# Tuning an antibody against a dUTPase, mutant by mutant

The target is deoxyuridine 5'-triphosphate nucleotidohydrolase (dUTPase) from Weeksellaceae.

Target sequence (its residues carry no prefix): MKVKVINISKHALPEYKTALSAGMDLTANIDAPIELKPLERRLIPTGLSIELPAGYEAQVRPRSGMALKYGLTCLNSPGTIDADYRGEIGVILANVSNEAVTINDGERIAQLVIAKHETVEWEESNALNETERGAGGFGSTGKQ

Starting antibody Fv (heavy chain H: and light chain L:, each numbered sequentially): VH: QVQLLESGAVLARPGTSVKISCKASGFIFKGYAMHWVKQRPGQGLEWIGGNDAKYGFTMYDPKFQGRVTITADTSTSTVFMELSSLRSEDTAVYYCAREYMFYLAYWGQGTLVTVSS VL: DIQMTQSPSSLSASVGDRVTITCKASQDRKNGLSWYQQKPEKAPKSLIYYASTLADGVPSRFSGSGSGTDYTLTISSLQPEDFATYYCLQKGSNPLTFGGGTKVEIK

Co-folded model of the target and the binder:
Amino acid sequence: MKVKVINISKHALPEYKTALSAGMDLTANIDAPIELKPLERRLIPTGLSIELPAGYEAQVRPRSGMALKYGLTCLNSPGTIDADYRGEIGVILANVSNEAVTINDGERIAQLVIAKHETVEWEESNALNETERGAGGFGSTGKQ
Amino acid sequence: QVQLLESGAVLARPGTSVKISCKASGFIFKGYAMHWVKQRPGQGLEWIGGNDAKYGFTMYDPKFQGRVTITADTSTSTVFMELSSLRSEDTAVYYCAREYMFYLAYWGQGTLVTVSS
Amino acid sequence: DIQMTQSPSSLSASVGDRVTITCKASQDRKNGLSWYQQKPEKAPKSLIYYASTLADGVPSRFSGSGSGTDYTLTISSLQPEDFATYYCLQKGSNPLTFGGGTKVEIK
């Protein structure tokens, strides 16, 4: 599907690495290196804004390599980007290691996943159907 | 229609503080950055700082760091700017502006702050 | 900080003239540049964003161009309501920085 993007960053647009990739790497768009001390968090700009179609969200998720090697995570993972958001995509990067880590401009600091979602209307009820998980061998409360 | 309504003109003495407001209406307030811009009489525009309501983050020009506090109340769709230790050079019109797609798309009409002894 | 050098600082022109205003950034802006019009005692009004995209409701006689460090605002045929001061703004580095302004006056 096509998603409009505005890129004011110094860097190329994110891309899928393979035809079956679920996410794209997001890069830091910063003027100077940022040092993250142990337990420090920082909002890292990406210079990107997107227009998602209705029924879709974007998720900002940690990169496994950054998490394993440096102890860097996205503190609010997954960061949710609503279809009507037109602001800059930011990465709340946190250092959960015991060593300082430096983030340089253009480093791949997170991944972006585009996902379909549902919305609900609540139907308030005073009872729910039983299932096989919870009903001791009766998976549903059949009609009597 | 997006509208930004700023609070009224203020006359203040040096060394005091002023707090001005900017109320947004006609569009979704949450998730967009709100900015404050200063313009001294006969001078150009100068960015002071902003509040990003999506991430709950406030940013300032270092020149104003320590004297300016920008806050937001999402329940009333209002952003505030408080400027302390007022000086004569703080006499200016202060505009609020709403960022959209990386530009300042909507502007308040400005608040005149006059600092006089 | 990114410096935005706007030129000229003022110009005189007649209705119908083609007017060109330039803005030079101290480093590459990747089209993170916008243009604003301000009339005396009025708030600024957005004209152009992303270097070349016309904001809603702005007459087509306004156009933006440029890339990298050099950006231009053009008014193809100046109208009486276009006499104002024009500012560029860079977005992409904090602090955000405006050009010094260009006053367009009637000749």
């Amino acid at each position: 599907m096509k998603v409009k993007v505005i890129n004011i960053s110094k860097h190329a647009l994110p891309e899928y690495k393979t035809a079956l990739s679920a996410g794209m790497d997001l890069t830091a768009n910063i003027d100077a290196p940022i040092e993250l001390k142990p337990l420090e968090r920082r909002l890292i700009p990406t210079g990107l804004s997107i227009e998602l179609p209705a029924g879709y969200e974007a998720q900002v998720r940690p990169r496994s390599g950054m998490a394993l090697k440096y102890g860097l995570t996205c503190l609010n993972s997954p960061g949710t980007i609503d279809a009507d958001y037109r602001g800059e995509i930011g990465v709340i990067l946190a250092n959960v290691s015991n060593e300082a880590v430096t983030i340089n401009d253009g480093e791949r600091i997170a991944q972006l996943v585009i996902a379909k979602h549902e919305t609900v209307e609540w139907e308030e009820s005073n009872a729910l159907n039983e299932t096989e998980r919870g009903a001791g061998g009766f998976g549903s409360t059949g009609k009597q | 229609q997006v509208q930004l309504l700023e609070s009224g003109a203020v006359l203040a003495r040096p060394g005091t503080s002023v707090k001005i407001s900017c109320k947004a209406s006609g569009f979704i307030f949450k998730g967009y950055a709100m900015h404050w811009v200063k313009q001294r009489p006969g001078q150009g525009l100068e960015w002071i700082g902003g509040n990003d309501a999506k991430y709950g983050f406030t940013m300032y020009d270092p020149k104003f760091q320590g004297r300016v506090t920008i806050t937001a109340d999402t329940s009333t769709s209002t952003v505030f700017m408080e400027l302390s230790s007022l000086r004569s050079e703080d006499t200016a019109v202060y505009y609020c502006a709403r960022e959209y797609m990386f530009y300042l798309a909507y502007w308040g009409q400005g608040t005149l702050v006059t600092v006089s002894s | 900080d990114i410096q935005m050098t706007q030129s000229p600082s003022s110009l005189s022109a007649s209705v119908g003239d083609r007017v060109t205003i330039t803005c030079k950034a101290s480093q590459d802006r990747k089209n993170g540049l916008s243009w604003y019009q301000q009339k005396p005692e009025k708030a600024p009004k957005s004209l152009i964003y992303y270097a070349s995209t016309l904001a809603d409701g702005v007459p087509s006689r306004f156009s933006g161009s440029g890339s990298g460090t050099d950006y231009t605002l053009t008014i193809s045929s100046l109208q009486p309501e276009d006499f104002a001061t024009y500012y560029c703004l860079q977005k992409g580095s904090n602090p955000l920085t405006f050009g010094g302004g260009t006053k367009v006056e009637i000749k």

All structures and binding outcomes here come from computation, and none has been measured.

## 1. Three loops at once

Do H:I28L, H:K54V and L:G92R together compromise binding?

Prediction: Yes, severely.

In the starting design, H:K54 hydrogen-bonds to the target's T80 backbone and rests against Y85. H:I28 grazes D84, while L:G92 skims I8, N29 and D31. The mutant cannot be placed reliably on the target, so its contacts are unknown and no single mutation can be blamed. The starting design stays.

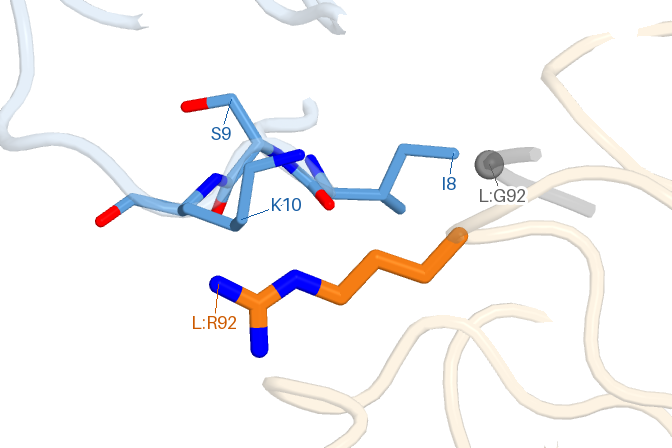
L:G92R near target I8, S9 and K10, with the old side chain in gray, the new one in orange and target residues in blue. Dashes in these pictures mark polar contacts in a single prediction; some don't hold up in repeat predictions, and the text doesn't count them.

## 2. Valine at H:55

Does H:Y55V help, hurt or make no difference?

Prediction: It hurts badly.

H:Y55, in CDR-H2, lies against the target's L43, G90 and I92 and hydrogen-bonds to the G90 backbone. With valine, no convincing complex emerges. Valine is hydrophobic too, but it probably lacks the reach to cover this patch, and it has no hydroxyl for the bond.

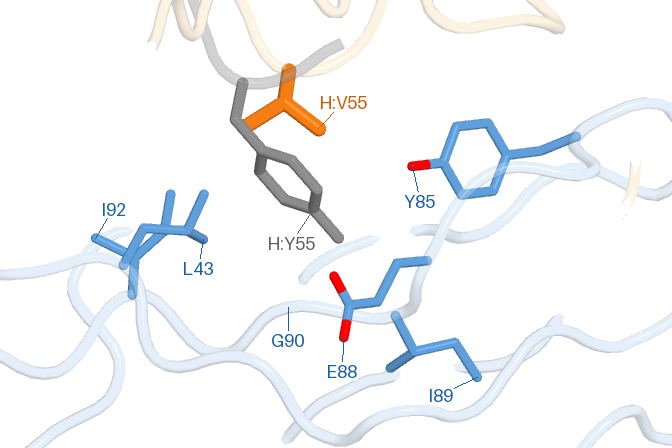
H:Y55V beside target L43, G90 and I92.

## 3. A hydroxyl at H:102, with light-chain changes

Do H:F102Y, L:R29Y and L:G92S make the antibody a weaker binder?

Prediction: Yes, far weaker.

H:F102, in CDR-H3, nestles among target I6, I8, G47, L48, S49 and E88, whereas L:R29 and L:G92 make only glancing contact. An added hydroxyl may fit poorly in that partly hydrophobic site. With three mutations and no dependable bound structure, though, that remains a guess.

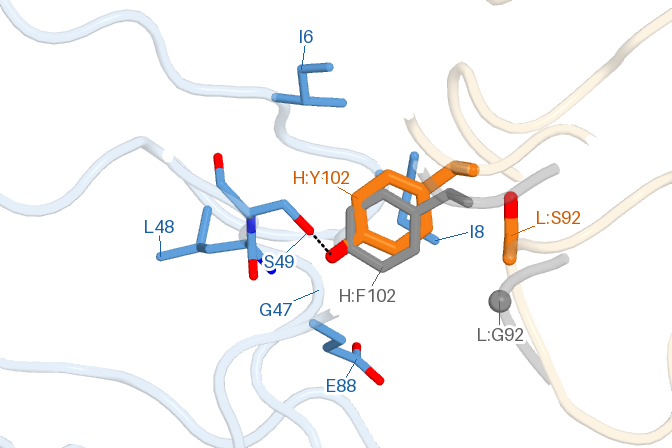
H:F102Y and L:G92S with target I6, I8, S49 and E88.

## 4. Leucines in both CDR3 loops

Do H:F102L and L:N94L strengthen binding?

Prediction: No, binding gets weaker.

Leucine at H:102 keeps most of the ring's neighbours but loses target G47, and L:94 gives up a faint contact with D31. Elsewhere, L:K30 leaves I8 and bonds to the backbone of target H11, while L:K91 gains a salt bridge to E88. Those gains do not compensate, perhaps because leucine fills the H:102 site less completely.

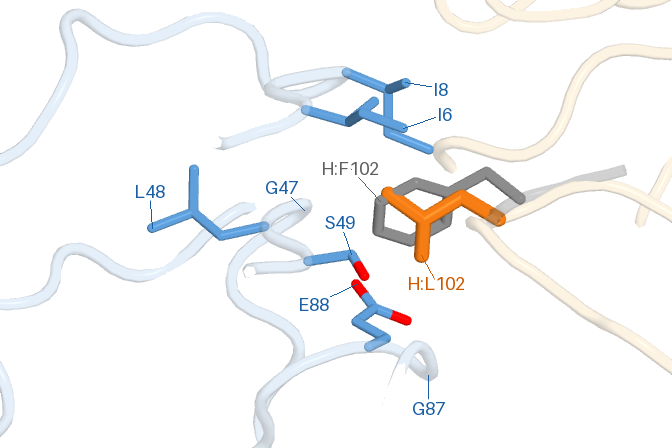
H:F102L among target I6, I8, G47, L48 and S49.

## 5. Leucine at H:54

How does H:K54L affect the bound state?

Prediction: The bound state is destabilised.

Leucine still leans on target Y85, but its hydrocarbon side chain cannot replace lysine's hydrogen bond to the T80 backbone. Other contacts go too: the bond from H:Y32 to the D84 backbone, and the packing of H:Y55 against G90 and H:M101 against R86. Hydrophobic contact alone seems to serve this position less well.

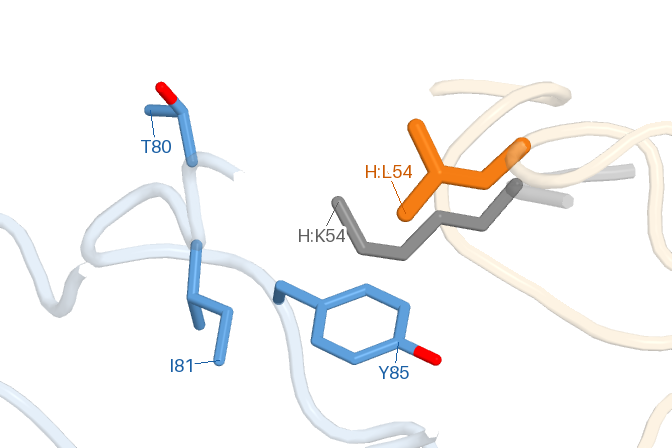
H:K54L next to target T80, I81 and Y85.

## 6. Trimming light-chain side chains

Is binding compromised by L:N31S and L:Y50F?

Prediction: Yes, it is compromised.

Phenylalanine at L:50, in CDR-L2, still covers target I6 and I8, but the hydrogen bond to the N7 backbone disappears with the hydroxyl. L:31 and L:K30 both lose touch with I8, and heavy-chain contacts around D84 and R86 reshuffle. The missing hydroxyl is a plausible cause, although it is not tested alone.

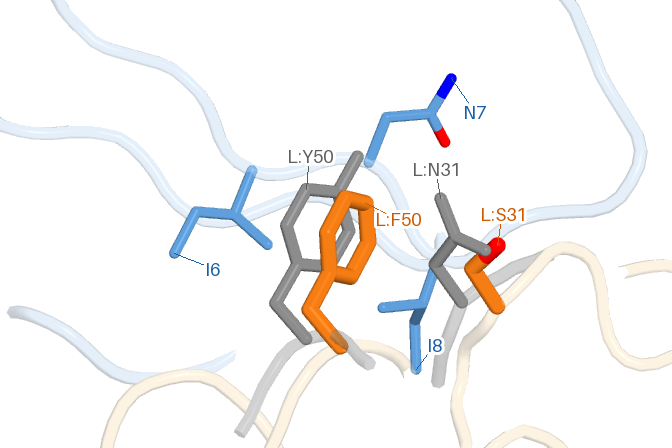
L:Y50F and L:N31S alongside target I6, N7 and I8.

## 7. Neighbours in CDR-H2

How do H:K54I and H:Y55W rate: helpful, harmful or neutral?

Prediction: Very harmful.

The pair replaces the side chains that bond to the target backbone at T80 and G90, and no trustworthy binding arrangement results. Isoleucine has no polar group to offer, and tryptophan may be the wrong shape for tyrosine's place against L43 and I92. Their separate effects are unknown.

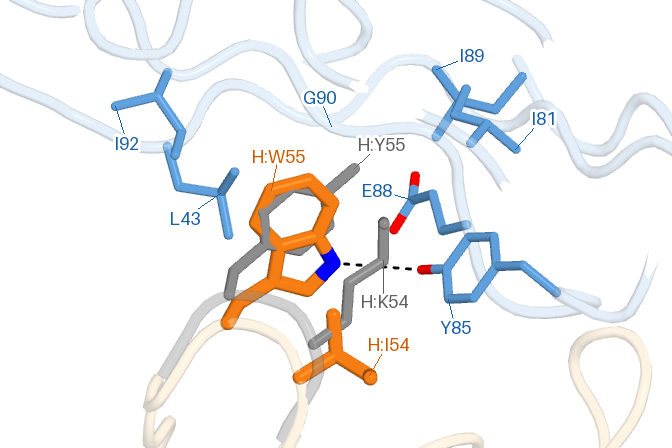
H:Y55W and H:K54I with target L43, Y85, G90 and I92.

## 8. Serine at H:55

Does H:Y55S make the antibody a weaker binder?

Prediction: Yes, much weaker.

Again the complex cannot be modelled with confidence. Serine keeps a hydroxyl, but it probably falls short of the target's G90 backbone and offers little surface to L43 and I92. Taken with the valine result, this suggests that tyrosine's ring and reach matter. The starting design is still the best design so far.

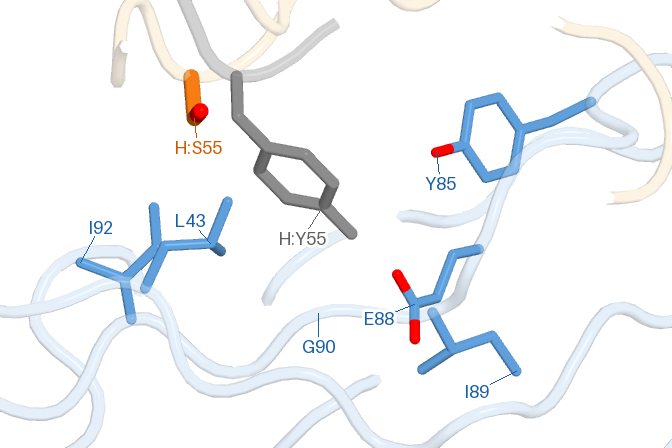
H:Y55S beside target L43, G90 and I92.

## 9. From lysines to arginines

Do L:K30R and L:K91R strengthen binding?

Prediction: Yes, they strengthen it.

L:K91, in CDR-L3, only brushes target I8, whereas L:R91 forms a salt bridge with E88. Arginine's long reach and flat, charged tip suit a carboxylate partner. In CDR-L1, L:R30 keeps lysine's contacts with I8 and S9 but drops K10. The bridge is the likelier source of the gain, though the mutations arrive together. Both are carried forward.

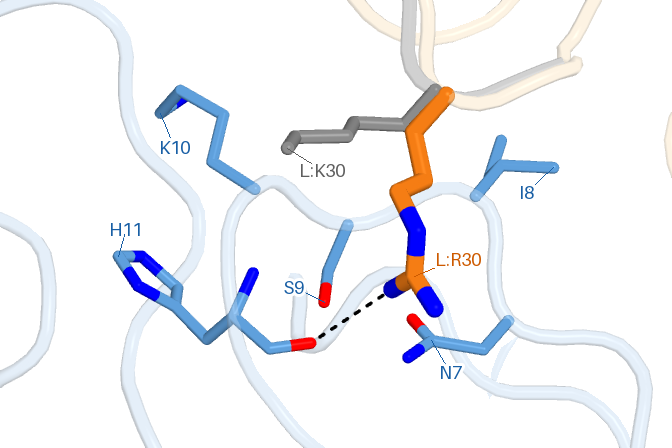
L:K30R near target I8, S9 and K10.

## 10. Tyrosine at L:91

What does L:R91Y do to the bound state?

Prediction: It destabilises it.

Tyrosine settles against target I8 but gives up the salt bridge to E88. Since this is the only mutation, it suggests that pairing charges is worth more here than added hydrophobic contact. L:R91 stays.

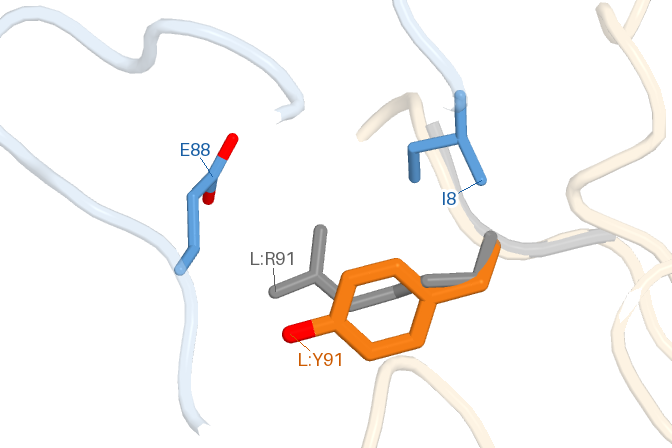
L:R91Y with target I8 and E88.

## 11. Shorter side chains on both chains

Do H:K54N, L:R30I and L:N31S compromise binding?

Prediction: Yes, binding suffers.

Asparagine at H:54 stays against target Y85 but loses the T80 bond, perhaps because it is too short. L:I30 lets go of I8 and S9, while L:S31 grazes I8 as its predecessor does. H:G31 and H:D52 gain hydrogen bonds to R86 and Y85 respectively, and H:Y32 loses its bond to D84. Any of these losses could contribute, and the mutations are dropped.

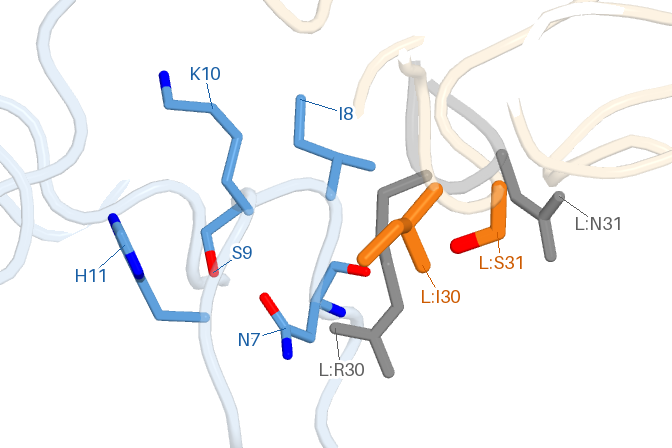
L:R30I and L:N31S along the target stretch from N7 to H11.

## 12. Histidine at H:54

Is H:K54H helpful, harmful or neutral?

Prediction: Helpful.

Histidine preserves both the hydrogen bond to the target's T80 backbone and the contact with Y85, as a polar aromatic ring can. Meanwhile, CDR-H1 adjusts: H:I28 presses against D84, H:G31 makes backbone-to-backbone hydrogen bonds with R86 and G87, and H:Y32 releases D84. Part of the benefit may therefore be indirect. H:K54H joins the best design so far.

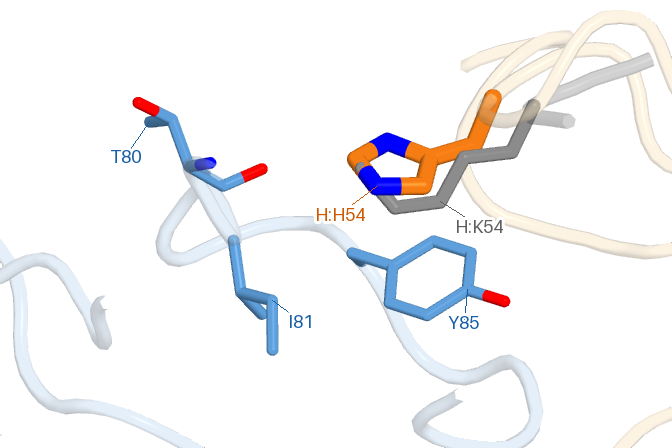
H:K54H next to target T80, I81 and Y85.

## 13. Valine at H:102

Does H:F102V leave the antibody a weaker binder?

Prediction: Yes, far weaker.

Valine reaches only target I6 and I8, abandoning G47, L48, S49 and E88. The light chain is affected as well: L:I2 loses contact with D31, and L:R29 loses its salt bridge to D31 while also moving away from the like-charged K10. This single mutation suggests that the site needs bulk as well as hydrophobicity. H:F102 stays.

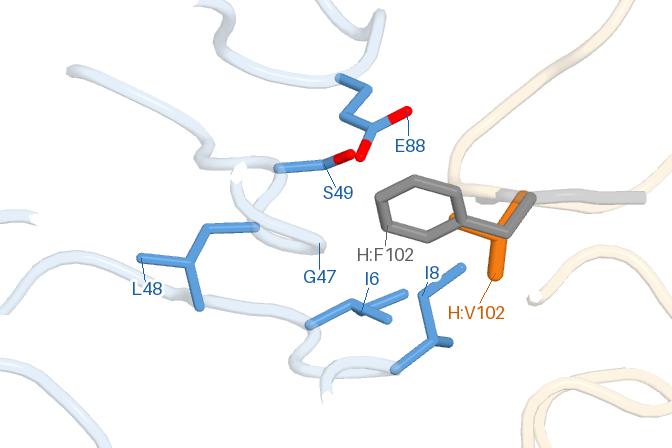
H:F102V among target I6, I8, G47, L48, S49 and E88.

## 14. Swapping heavy-chain aromatics

Do H:Y32H, H:F57R and H:F102W strengthen binding?

Prediction: No, binding gets much weaker.

Tryptophan keeps all of phenylalanine's partners and adds a hydrogen bond to target S49, and H:R57 still meets L43. However, H:H32 no longer holds R86, and the contacts of H:I28 with D84 and of H:G31 with R86 and G87 vanish. A loosened CDR-H1 may explain the result, but neither of the other mutations is cleared just because it keeps its contacts. None is retained.

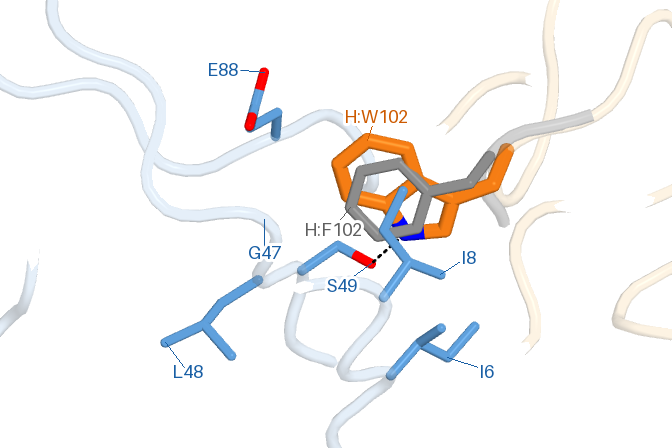
H:F102W among target I6, I8, S49 and E88.

## 15. Changes in CDR-H1 and CDR-L3

How do H:Y32F, H:A33P and L:N94S affect the bound state?

Prediction: The bound state is stabilised.

H:F32 lies against target R86 just as tyrosine does, and the D84 bond is already absent from the best design so far. H:P33 adds a contact with G87 that alanine lacks, and proline may also stiffen the loop. L:94 has no stable contact either way. Elsewhere, H:Y55 gains Y85 and L:I2 loses D31. The credit cannot be divided, and all three mutations are carried forward.

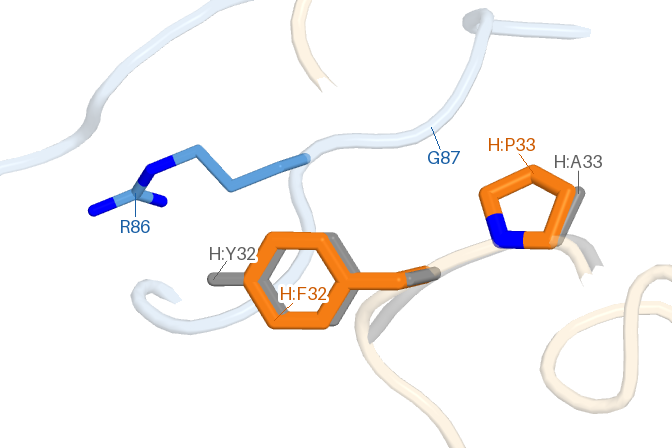
H:Y32F and H:A33P beside target R86 and G87.

## 16. Polar residues across the heavy chain

Do H:I28T, H:D52N and H:Y100N compromise binding?

Prediction: No, binding stays about the same.

H:T28 keeps its contact with target D84 and adds a hydrogen bond. H:N52 still bonds to Y85 but no longer packs against it. H:N100 only skims R86, which H:M101 now engages through packing and a backbone bond. H:Y55 loses Y85, and L:R29 loses its D31 salt bridge. Gains and losses appear to cancel, and the mutations are not kept.

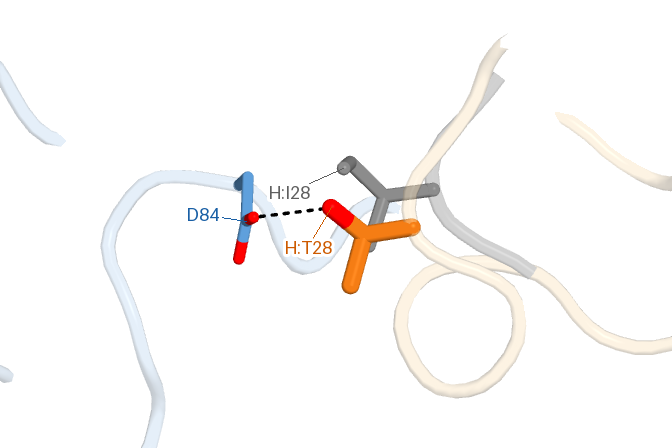
H:I28T next to target D84.

## The overall best design

Mutant 15 is the best design, predicted to bind far better than the start and with a confidently modelled interface. It carries H:Y32F, H:A33P, H:K54H, L:K30R, L:K91R and L:N94S.

Final sequence: VH: QVQLLESGAVLARPGTSVKISCKASGFIFKGFPMHWVKQRPGQGLEWIGGNDAHYGFTMYDPKFQGRVTITADTSTSTVFMELSSLRSEDTAVYYCAREYMFYLAYWGQGTLVTVSS VL: DIQMTQSPSSLSASVGDRVTITCKASQDRRNGLSWYQQKPEKAPKSLIYYASTLADGVPSRFSGSGSGTDYTLTISSLQPEDFATYYCLQRGSSPLTFGGGTKVEIK

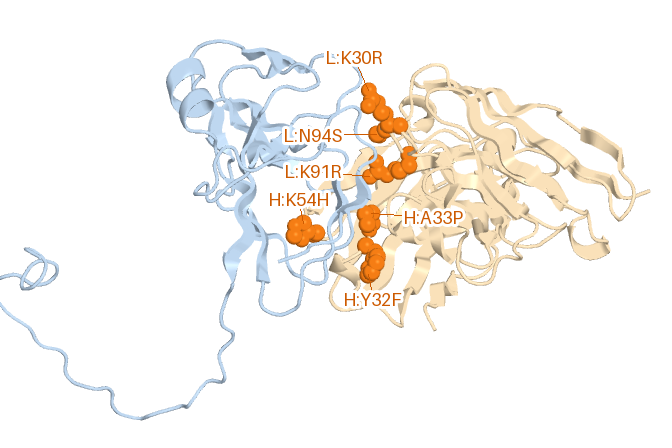
The whole final complex, with the target in pale blue, the binder in pale orange and side chains that differ from the start as orange spheres.

## What this target wants from a binder

The predictions favor two aromatic anchors: phenylalanine at H:102, spanning the site from target I6 and I8 to S49 and E88, and tyrosine at H:55, covering L43 and I92 while bonding to the G90 backbone.

Around the target's D84 to G87 loop, they favor histidine at H:54 against Y85, although its T80 bond is absent from the final model. Phenylalanine at H:32 and proline at H:33 suit R86 and G87 as a pair, supported by the backbone of H:G31. H:28, H:52 and H:100 tolerate polar replacements, at least in combination.

On the light chain, the favored pattern sets positive charge opposite the target's acids: arginine at L:91 for E88 and, on less direct evidence, at L:29 for D31. Tyrosine at L:50 for the N7 backbone and a long, basic side chain at L:30 also look worth keeping.

The changes to avoid are small residues at H:55 or H:102, aliphatic ones at H:54, and trading the L:91 salt bridge for a ring. Enlarging either anchor also looks risky, though it is only tried alongside other mutations.